The target is a RiboL-PSP-HEPN domain-containing protein from Betaproteobacteria.

Target sequence: MTEEELYRDIASHALAGFQLIEEGLKNYIADYHDKVREFLPVNMVYEHRADEVANAPLGKLVDIFGKINANKQLIVELRSLQSKRNDLAHRALVNLYGPAKNGFDFSRNSTQLGELADDLGRLIEQILVERAELLQHGRLG

Starting nanobody, numbered sequentially along the chain: QVQLVETGGGLVQPGGSLRLSCTASGFTISGKIMTWYRQAPGKQRELVAVIIGALNYTNYTDSVRGRFTISRDNTKNMVYLQMNSLKPEDTAVYYCNVYYTDSWGQGTQVTVSS

Predicted complex (target, then binder):
């Protein structure tokens, strides 16, 4: 296992982490609308189509989440992810295939990617906690 | 004070199993790339396994893939290496470390011999 192979693998997993964030937000938004509909009178019309978020970019998903969830710290951290995703994708291509590849410190930069991957994992867990709290609300216990 | 203490080594027959533990103190393993290295007599230290816990990323050197499993417990601040189907060529001192550091513990001896 080379340092470059490790960097490539960590970068791929961090990019997948952003996709998991998007899926978590989509699931939360869908559950939010289902929960709202559950508490409405049977004759009250409330329409939400899941396809409205199915192809939404991360930034839009975070904007929708920020309008329906009050966890301000989580929202701030999720808003920072858009630029981090773009930066990672660009830097991975340049550093793996660019002219400076042989001078690139894969070990040091793998450490920085590890920190990002850990932050993504923590944020995924926080979205799951918010989702669990939403689903449990109003439950007789 | 930053410390990593490896335990769980010993003498085992070929085909046997051992579970190594690494206790970290003075820092949290969360946010770190945690690793196991090994050094056989007369050889250079080699990377054996790596873990980033938050995305369940793990990787292994080819000679141990499918036989060794790295894991971690962030609440106990510990990293583990489960070693199965041990071979004589796995005989080495095993070290836990944070990737991209030059601070090494004493390690734990693993000896695979009939």
């Amino acid at each position: 296992m080379t340092e470059e192979e490790l960097y490539r693998d960590i970068a791929s997993h961090a990019l997948a982490g952003f996709q998991l964030i998007e899926e978590g937000l989509k699931n939360y938004i869908a559950d939010y609308h289902d929960k709202v509909r559950e508490f409405l009178p049977v004759n009250m019309v409330y329409e939400h189509r899941a396809d409205e978020v199915a192809n939404a970019p991360l930034g839009k998903l975070v904007d929708i989440f920020g309008k329906i969830n009050a966890n301000k710290q989580l929202i701030v951290e999720l808003r920072s992810l858009q630029s981090k995703r773009n930066d990672l994708a660009h830097r991975a291509l340049v550093n793996l295939y660019g002219p400076a590849k042989n001078g690139f410190d894969f070990s040091r930069n793998s450490t920085q990617l590890g920190e990002l991957a850990d932050d993504l994992g923590r944020l995924i867990e926080q979205i799951l906690v918010e989702r669990a709290e939403l689903l449990q609300h109003g439950r007789l216990g | 004070q930053v410390q990593l203490v490896e335990t769980g080594g010993g003498l085992v027959q070929p085909g046997g199993s051992l579970r190594l533990s690494c206790t970290a103190s003075g820092f949290t393993i969360s946010g770190k790339i945690m690793t196991w290295y090994r050094q056989a007599p007369g050889k250079q230290r080699e990377l054996v396994a790596v873990i980033i816990g938050a995305l369940n990323y793990t990787n292994y050197t080819d000679s141990v893939r499918g036989r060794f499993t790295i894991s971690r417990d962030n609440t106990k601040n510990m990293v583990y290496l489960q070693m199965n189907s041990l071979k004589p060529e796995d005989t080495a001192v095993y070290y836990c470390n944070v990737y991209y550091t030059d601070s090494w513990g004493q390690g734990t001896q693993v000896t695979v011999s009939s």

All structures and binding outcomes here come from computed models of the complex, not from measurements.

## Variant 1: Ala54→Val and Asn59→Gly

Both mutations fall in the nanobody's CDR2 loop. Ala54 rests against the target's Gly121, while Asn59 touches target Met1 and hydrogen-bonds to Asp9. The variant is a poorer predicted binder than the start, which remains the best design so far. The model cannot place it reliably. Valine may crowd Gly121, or glycine may cost a useful hydrogen bond, but the effects cannot be separated.

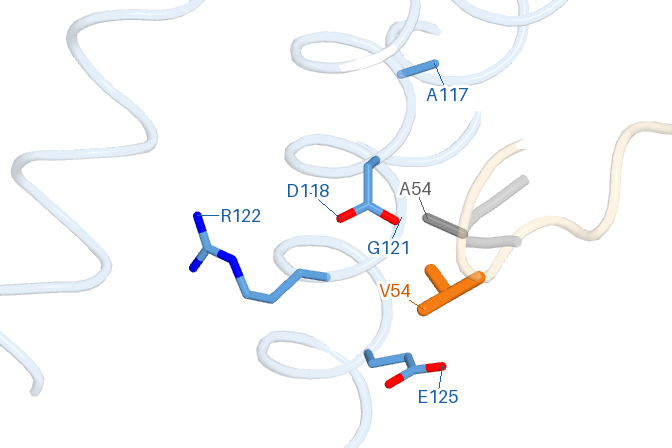
Ala54→Val near target Asp118, Gly121 and Glu125, with the old side chain gray, the new one orange and target residues blue. These views use one predicted model apiece and draw its polar contacts as dashes; the text goes by what most predictions agree on, which may be fewer bonds.

## Variant 2: Tyr99→Thr

Tyr99, in CDR3, lies against the target's Leu6, Ser107 and Ser110 and hydrogen-bonds to Ser107. The calculation disfavors threonine here, and no dependable pose emerges. Threonine keeps a hydroxyl but is probably too short to cover the same surface.

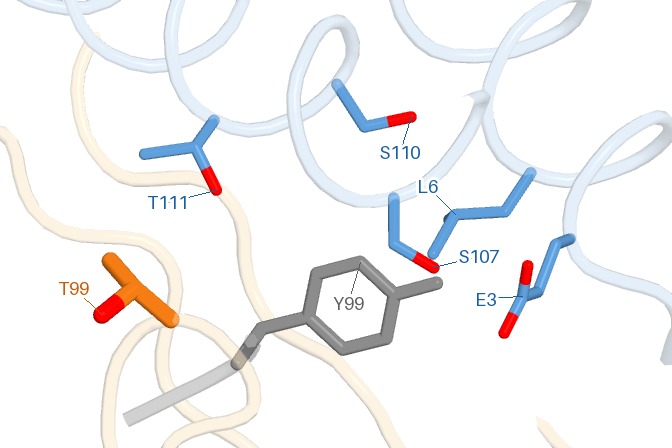
Tyr99→Thr overlaid on the earlier pose, near target Leu6, Ser107 and Ser110.

## Variant 3: Tyr57→Arg

The CDR2 residue Tyr57 spans Leu6, Asp9, Ile10 and His13 along a target helix, with a hydrogen bond to Asp9. With arginine, the nanobody is less likely to bind, by the model. Its placement is uncertain. Arginine could in principle pair with Asp9, but a flexible, charged chain may be a poor replacement for a ring beside leucine and isoleucine.

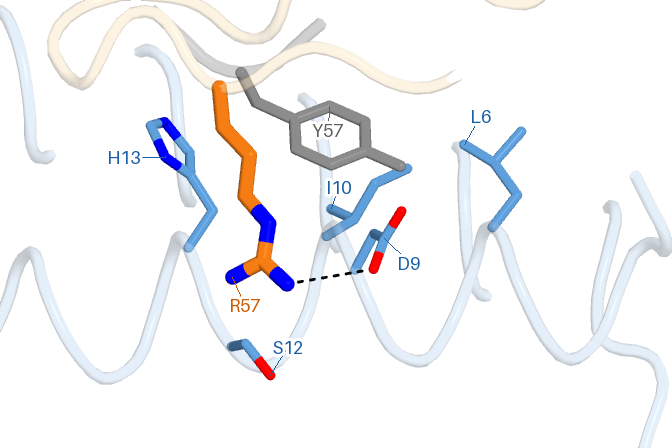
Tyr57→Arg beside target Leu6, Asp9, Ile10 and His13.

## Variant 4: Ile33→Leu and Tyr57→Phe

Ile33, in CDR1, touches the target's Ser110 and Gly114, and Tyr57 supplies the hydroxyl that bonds to target Asp9. Predicted binding is about unchanged, so the start is retained. Leu33 meets Ile10 and Ser110, and Phe57 keeps the tyrosine's neighbors without the hydrogen bond. That bond seems dispensable in this combination.

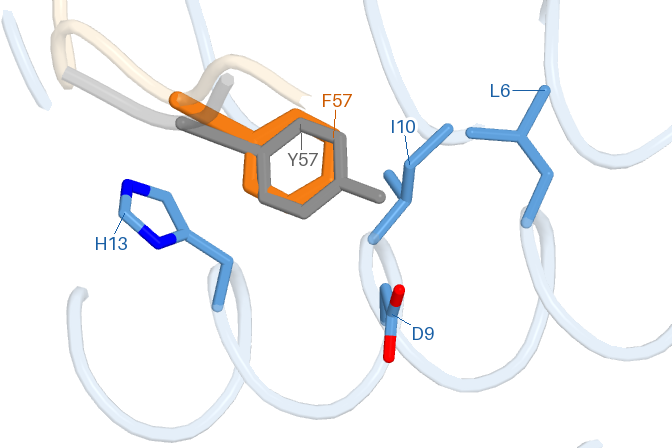
Tyr57→Phe beside target Leu6, Asp9, Ile10 and His13.

## Variant 5: Asn59→Pro

Proline replaces the asparagine that contacts the target's Met1 and Asp9. This makes a far poorer predicted binder, with no trustworthy pose. Like the glycine tried earlier, proline cannot form the side-chain bond to Asp9. It also lacks a backbone NH and restricts the chain's geometry, which may distort the end of CDR2.

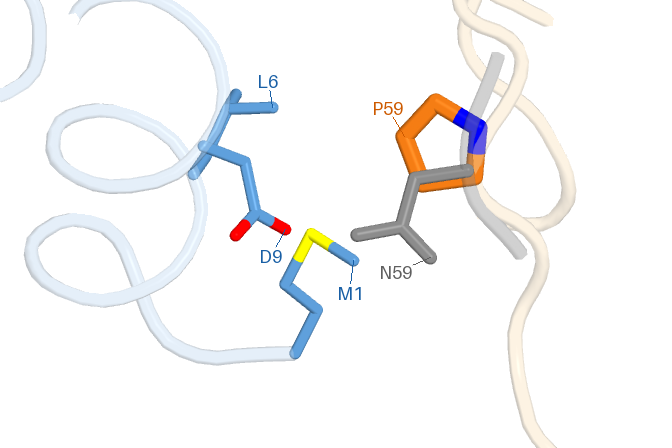
Asn59→Pro near target Met1, Leu6 and Asp9.

## Variant 6: Ser30→Asp and Tyr99→Val

In CDR1, Ser30 hydrogen-bonds to the target's Asp118, while Tyr99 covers target Leu6, Ser107 and Ser110. The pair is strongly disfavored by the calculation, and the complex is left unresolved. Asp30 could repel Asp118, and valine gives up both ring and hydroxyl. Either might be responsible.

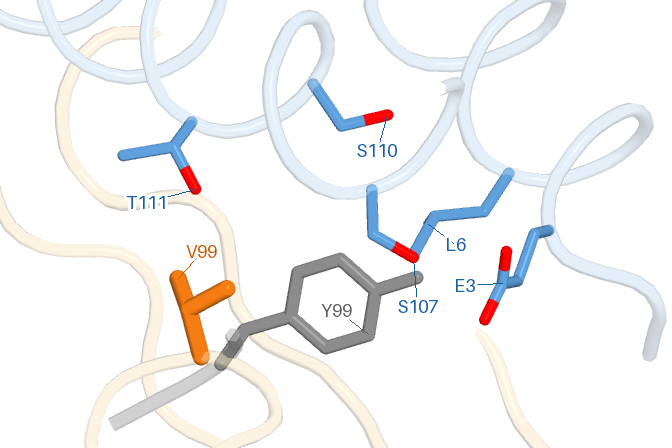
Tyr99→Val overlaid on the earlier pose, near target Leu6, Ser107 and Ser110.

## Variant 7: Tyr99→Val

Here Ser30 stays, and only the tyrosine bonded to target Ser107 changes. By the model, this variant is much less likely to bind than the start. It too has no reliable pose. Valine alone is enough for a large loss, probably through its short reach, so the previous variant says little about Asp30.

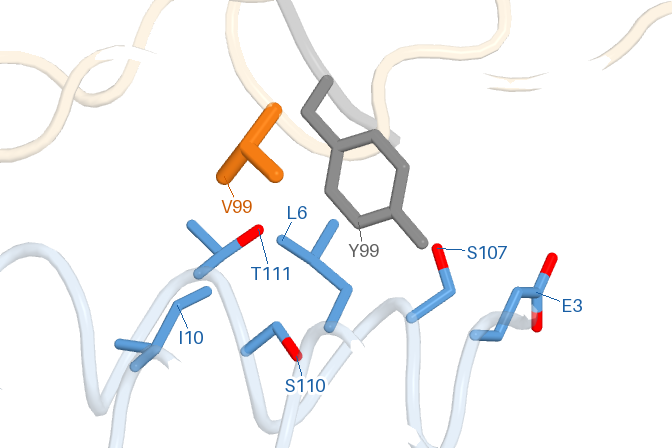
Tyr99→Val near target Leu6, Ile10, Ser107 and Ser110.

## Variant 8: Gly31→Leu and Tyr100→Phe

The backbone of Gly31, in CDR1, hydrogen-bonds to the target's Asp118. Tyr100, in CDR3, bonds to target Asp105 and leans on Ser107 and Arg108. The result is a much poorer predicted binder. The model settles on no clear arrangement. Leucine adds greasy bulk beside an acidic residue and phenylalanine removes a hydroxyl, so polar contacts may suffer at both sites.

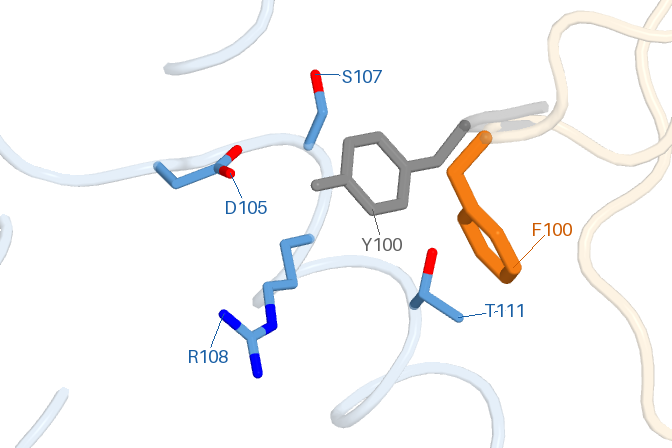
Tyr100→Phe overlaid on the earlier pose, near target Asp105, Ser107 and Arg108.

## Variant 9: Ile33→Thr and Tyr99→Phe

Ile33 sits against the target's Ser110 and Gly114, and Tyr99 also meets Ser110 while bonding to Ser107. The calculation heavily disfavors the combination and offers no credible pose. Keeping a ring at position 99 is not enough here, though the loss could stem from the missing hydroxyl or from the smaller, more polar Thr33.

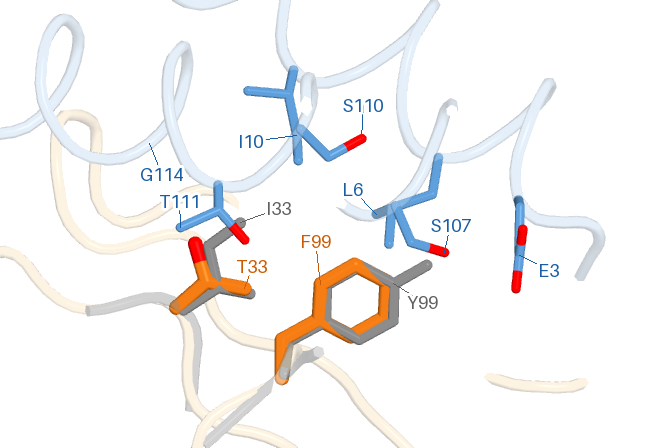
Tyr99→Phe and Ile33→Thr overlaid on the earlier pose, near target Leu6, Ser107, Ser110 and Gly114.

## Variant 10: Tyr99→Gln

Glutamine takes the place of the ring lying against target Leu6, Ser107 and Ser110. Binding becomes far less likely, by the model, and the pose is again uncertain. Glutamine can form hydrogen bonds but lacks a broad aromatic face. Together with threonine and valine, it suggests that tyrosine's size and shape matter here.

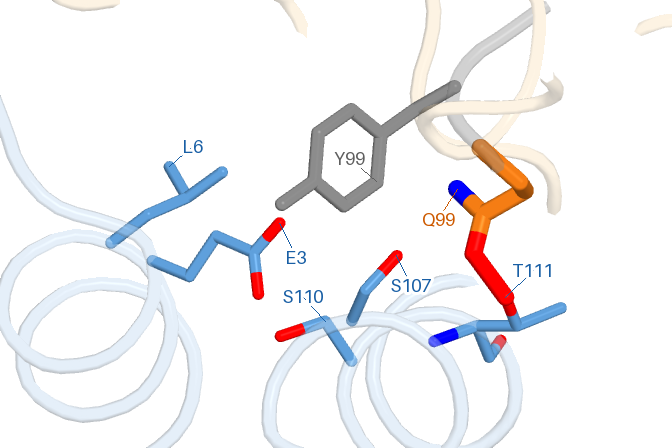
Tyr99→Gln near target Leu6, Ser107 and Ser110.

## Variant 11: Tyr57→Phe and Tyr100→Phe

These mutations remove the hydroxyls through which Tyr57 bonds to target Asp9 and Tyr100 to target Asp105. The variant is a poorer predicted binder, leaving the start in place. Phe100 still touches Ser107 and Arg108, but Phe57 retains only His13. Since Phe57 was tolerated alongside Leu33, suspicion falls on Tyr100's hydroxyl, or on losing both together.

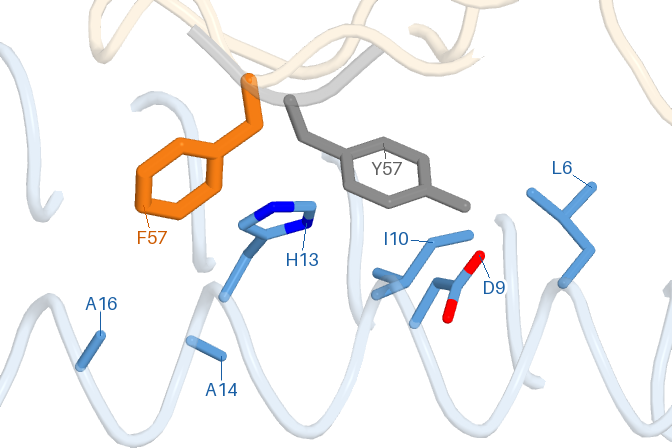
Tyr57→Phe near target Leu6, Asp9, Ile10 and His13.

## Variant 12: Gly31→His and Ala54→Leu

Two small residues grow: Gly31, whose backbone bonds to target Asp118, and Ala54, which touches target Gly121. The calculation strongly favors this variant, and it becomes the best design so far.

The nanobody shifts on the target. His31 lies against Gly121, Arg122 and Glu125 and hydrogen-bonds to Glu125, while Leu54 now meets His13. The binder's Lys32 gains a salt bridge with Asp118, its Tyr37 bonds to Glu3, and its Ile52 reaches Asp9. Histidine offers both a flat surface for the exposed helix at Gly121 and a polar group for the neighboring acid. That plausibly helps, but the credit belongs to the pair and the new pose.

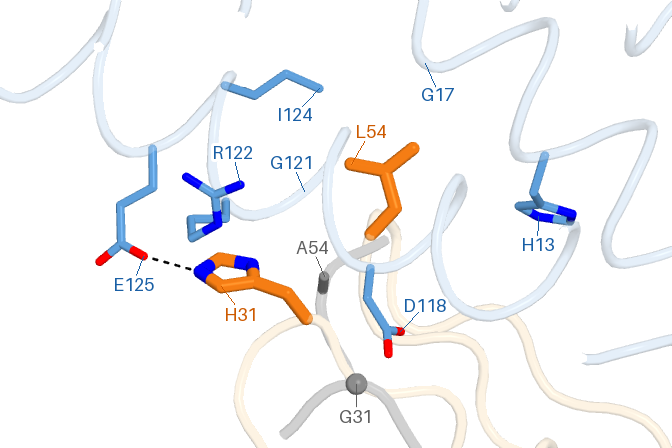
Ala54→Leu and Gly31→His near target His13, Gly121, Arg122 and Glu125.

## Variant 13: Tyr100→Asp

With His31 and Leu54 carried forward, Tyr100 now lies along the target's Thr111, Gly114 and Glu115 and bonds to Asp118. Aspartate makes a far poorer predicted binder than the best design so far. Asp100 bonds to target Ser107 instead, and the binder's Tyr37 and Leu47 lose Glu3 and Leu6, respectively. A short, negative side chain probably cannot cover this helix and is repelled by its acids.

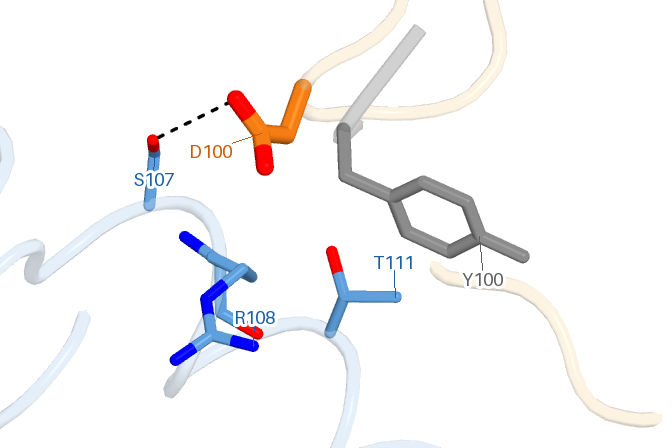
Tyr100→Asp near target Ser107, Arg108 and Thr111, with the old binder overlaid on the new pose.

## Variant 14: Ile33→Leu and Tyr100→Leu

Ile33 now touches target Ile10, and Tyr100 provides its hydrogen bond to target Asp118. The double mutant is much less likely to bind, by the model, and is dropped. Both leucines keep their predecessors' packing partners, but the Asp118 bond disappears. The binder's Tyr37, Val50 and Ile52 also lose Glu3, Leu6 and Ile10, respectively. Hydrophobic contact alone may be insufficient at position 100, although Leu33 could contribute in this pose.

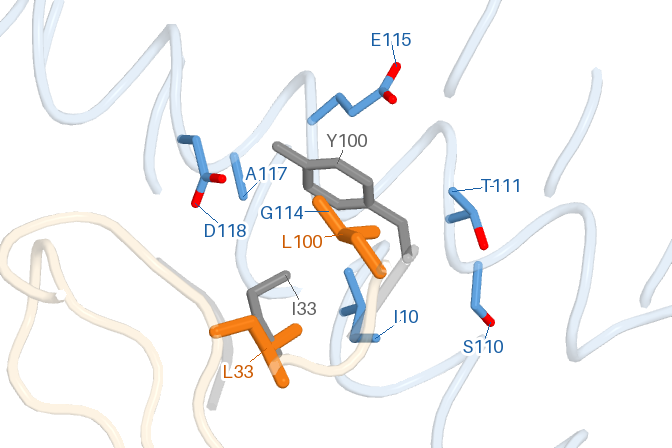
Tyr100→Leu and Ile33→Leu near target Ile10, Thr111, Gly114, Glu115 and Asp118.

## Variant 15: Ile52→Phe and Tyr57→Ile

In CDR2, Ile52 contacts the target's Asp9, Ile10 and His13, while Tyr57 touches His13 and bonds to Asp9. This is a better predicted binder and takes over as the best design so far.

Phe52 covers the same residues as isoleucine did, and Ile57 only grazes Asp9. The pose moves again, bringing the binder's His31 to Ile124, Ile33 to His13 and Leu54 to Ala16. His31 leaves Arg122, and the Tyr37 and Leu47 contacts with Glu3 and Leu6 go. A ring at 52 may fit this helix better with a smaller neighbor at 57, though neither mutation is tested alone.

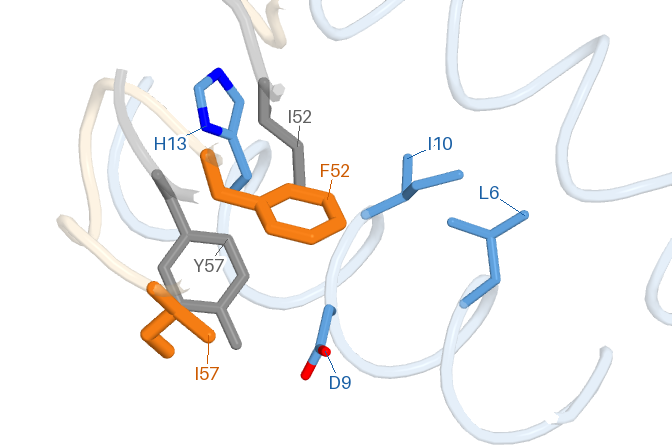
Ile52→Phe and Tyr57→Ile beside target Leu6, Asp9, Ile10 and His13.

## Variant 16: Ile57→Ser

The newly adopted Ile57 makes only a glancing contact with target Asp9. Serine is disfavored by the calculation, so isoleucine stays. Ser57 has no persistent partner. The binder's Asn59 and Tyr100 gain bonds to Asp9 and Asp118, but His31, Leu54 and Leu55 lose Ile124, Ala16 and Ser12, respectively. Ile57's own contact hardly explains the result, and its bulk may instead support the shape of CDR2.

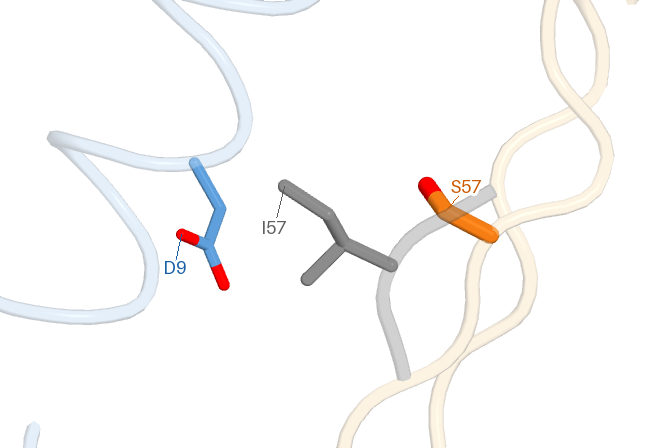
Ile57→Ser near target Asp9.

## Variant 17: Thr101→Arg

Thr101, in CDR3, has no lasting contact with the target. With arginine, the nanobody is more likely to bind, by the model, and this becomes the best design so far. Arg101 forms a salt bridge with target Asp118. Its length and positive charge probably let it reach an acid that threonine could not, without sacrificing an existing contact.

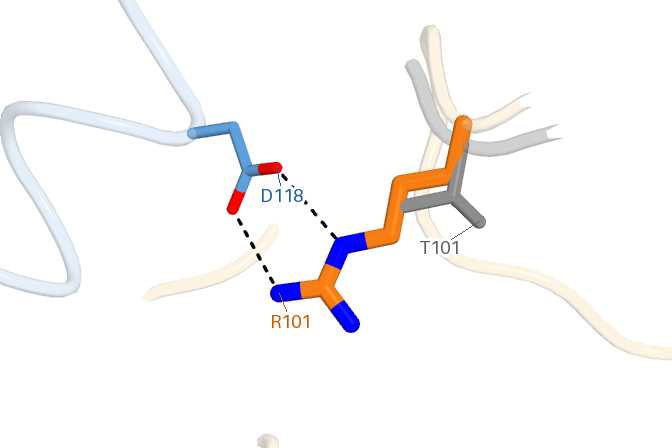
Thr101→Arg with target Asp118.

## Variant 18: Phe52→Leu and Tyr99→Ala

Phe52 covers the target's Asp9, Ile10 and His13, and Tyr99 now spans target Leu6, Ile10, Ser110 and Gly114. The calculation strongly disfavors the variant, and both rings are kept. Leu52 loses Ile10, Ala99 makes no consistent contact, and the binder's Thr28 and His31 lose Glu125 and Ile124. New contacts from binder Leu47, Asn59 and Thr61 to Leu6, Asp9 and Met1 do not compensate. Removing both rings probably leaves Ile10 poorly covered.

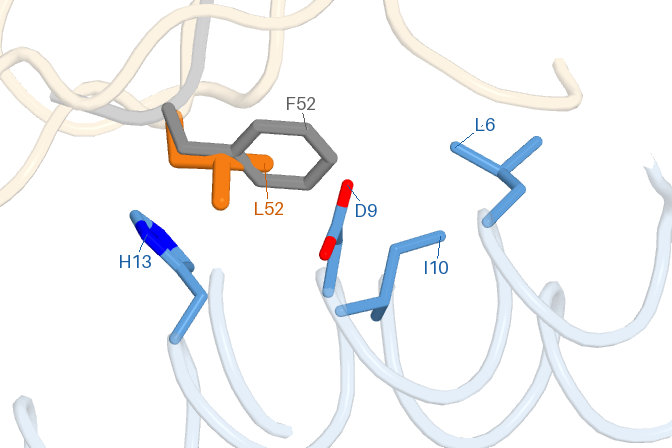
Phe52→Leu beside target Leu6, Asp9, Ile10 and His13.

## What this target wants

The best design overall is variant 17, carrying Gly31→His, Ile52→Phe, Ala54→Leu, Tyr57→Ile and Thr101→Arg. It is a far better predicted binder than the start, and the model is confident in its interface.

Final sequence: QVQLVETGGGLVQPGGSLRLSCTASGFTISHKIMTWYRQAPGKQRELVAVIFGLLNITNYTDSVRGRFTISRDNTKNMVYLQMNSLKPEDTAVYYCNVYYRDSWGQGTQVTVSS

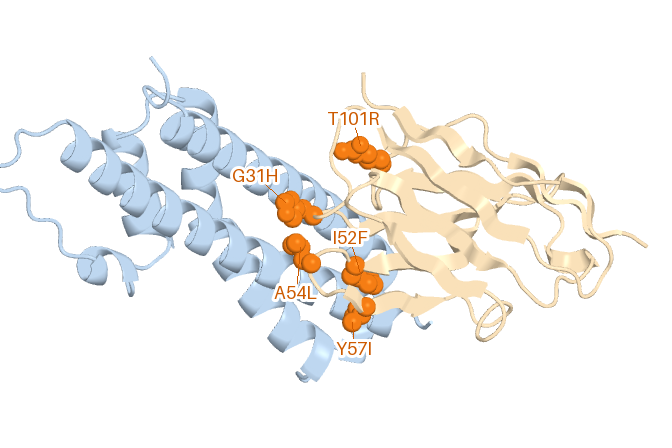
The final complex, with the target pale blue, the binder pale orange and side chains that differ from the start as orange spheres.

Along the target helix from Leu6 to Leu20, the predictions favor large nonpolar side chains. The binder's Phe52 and Ile33 cover Ile10 and His13, while Leu54 extends to Ala16 and Leu20, with Leu55 alongside. Ile57 is preferred to serine despite its light contact. Tyr99 bridges Leu6 and Ile10 to Ser110 and Gly114, and every variant replacing it fares worse.

On the acidic helix bearing Glu115, Asp118 and Glu125, the predictions favor positive charges and hydrogen-bond donors. The binder's Lys32 and Arg101 pair with Asp118, Tyr100 bonds to Glu115, and Thr28 bonds to Glu125, with His31 against Gly121, Ile124 and Glu125.

The calculations argue against shrinking Tyr99, putting an acid at position 100 or placing proline at 59, and variants that remove Tyr100's hydroxyl consistently lose ground. They favor keeping both CDR3 tyrosines, covering the nonpolar patch and meeting the target's acids with complementary side chains.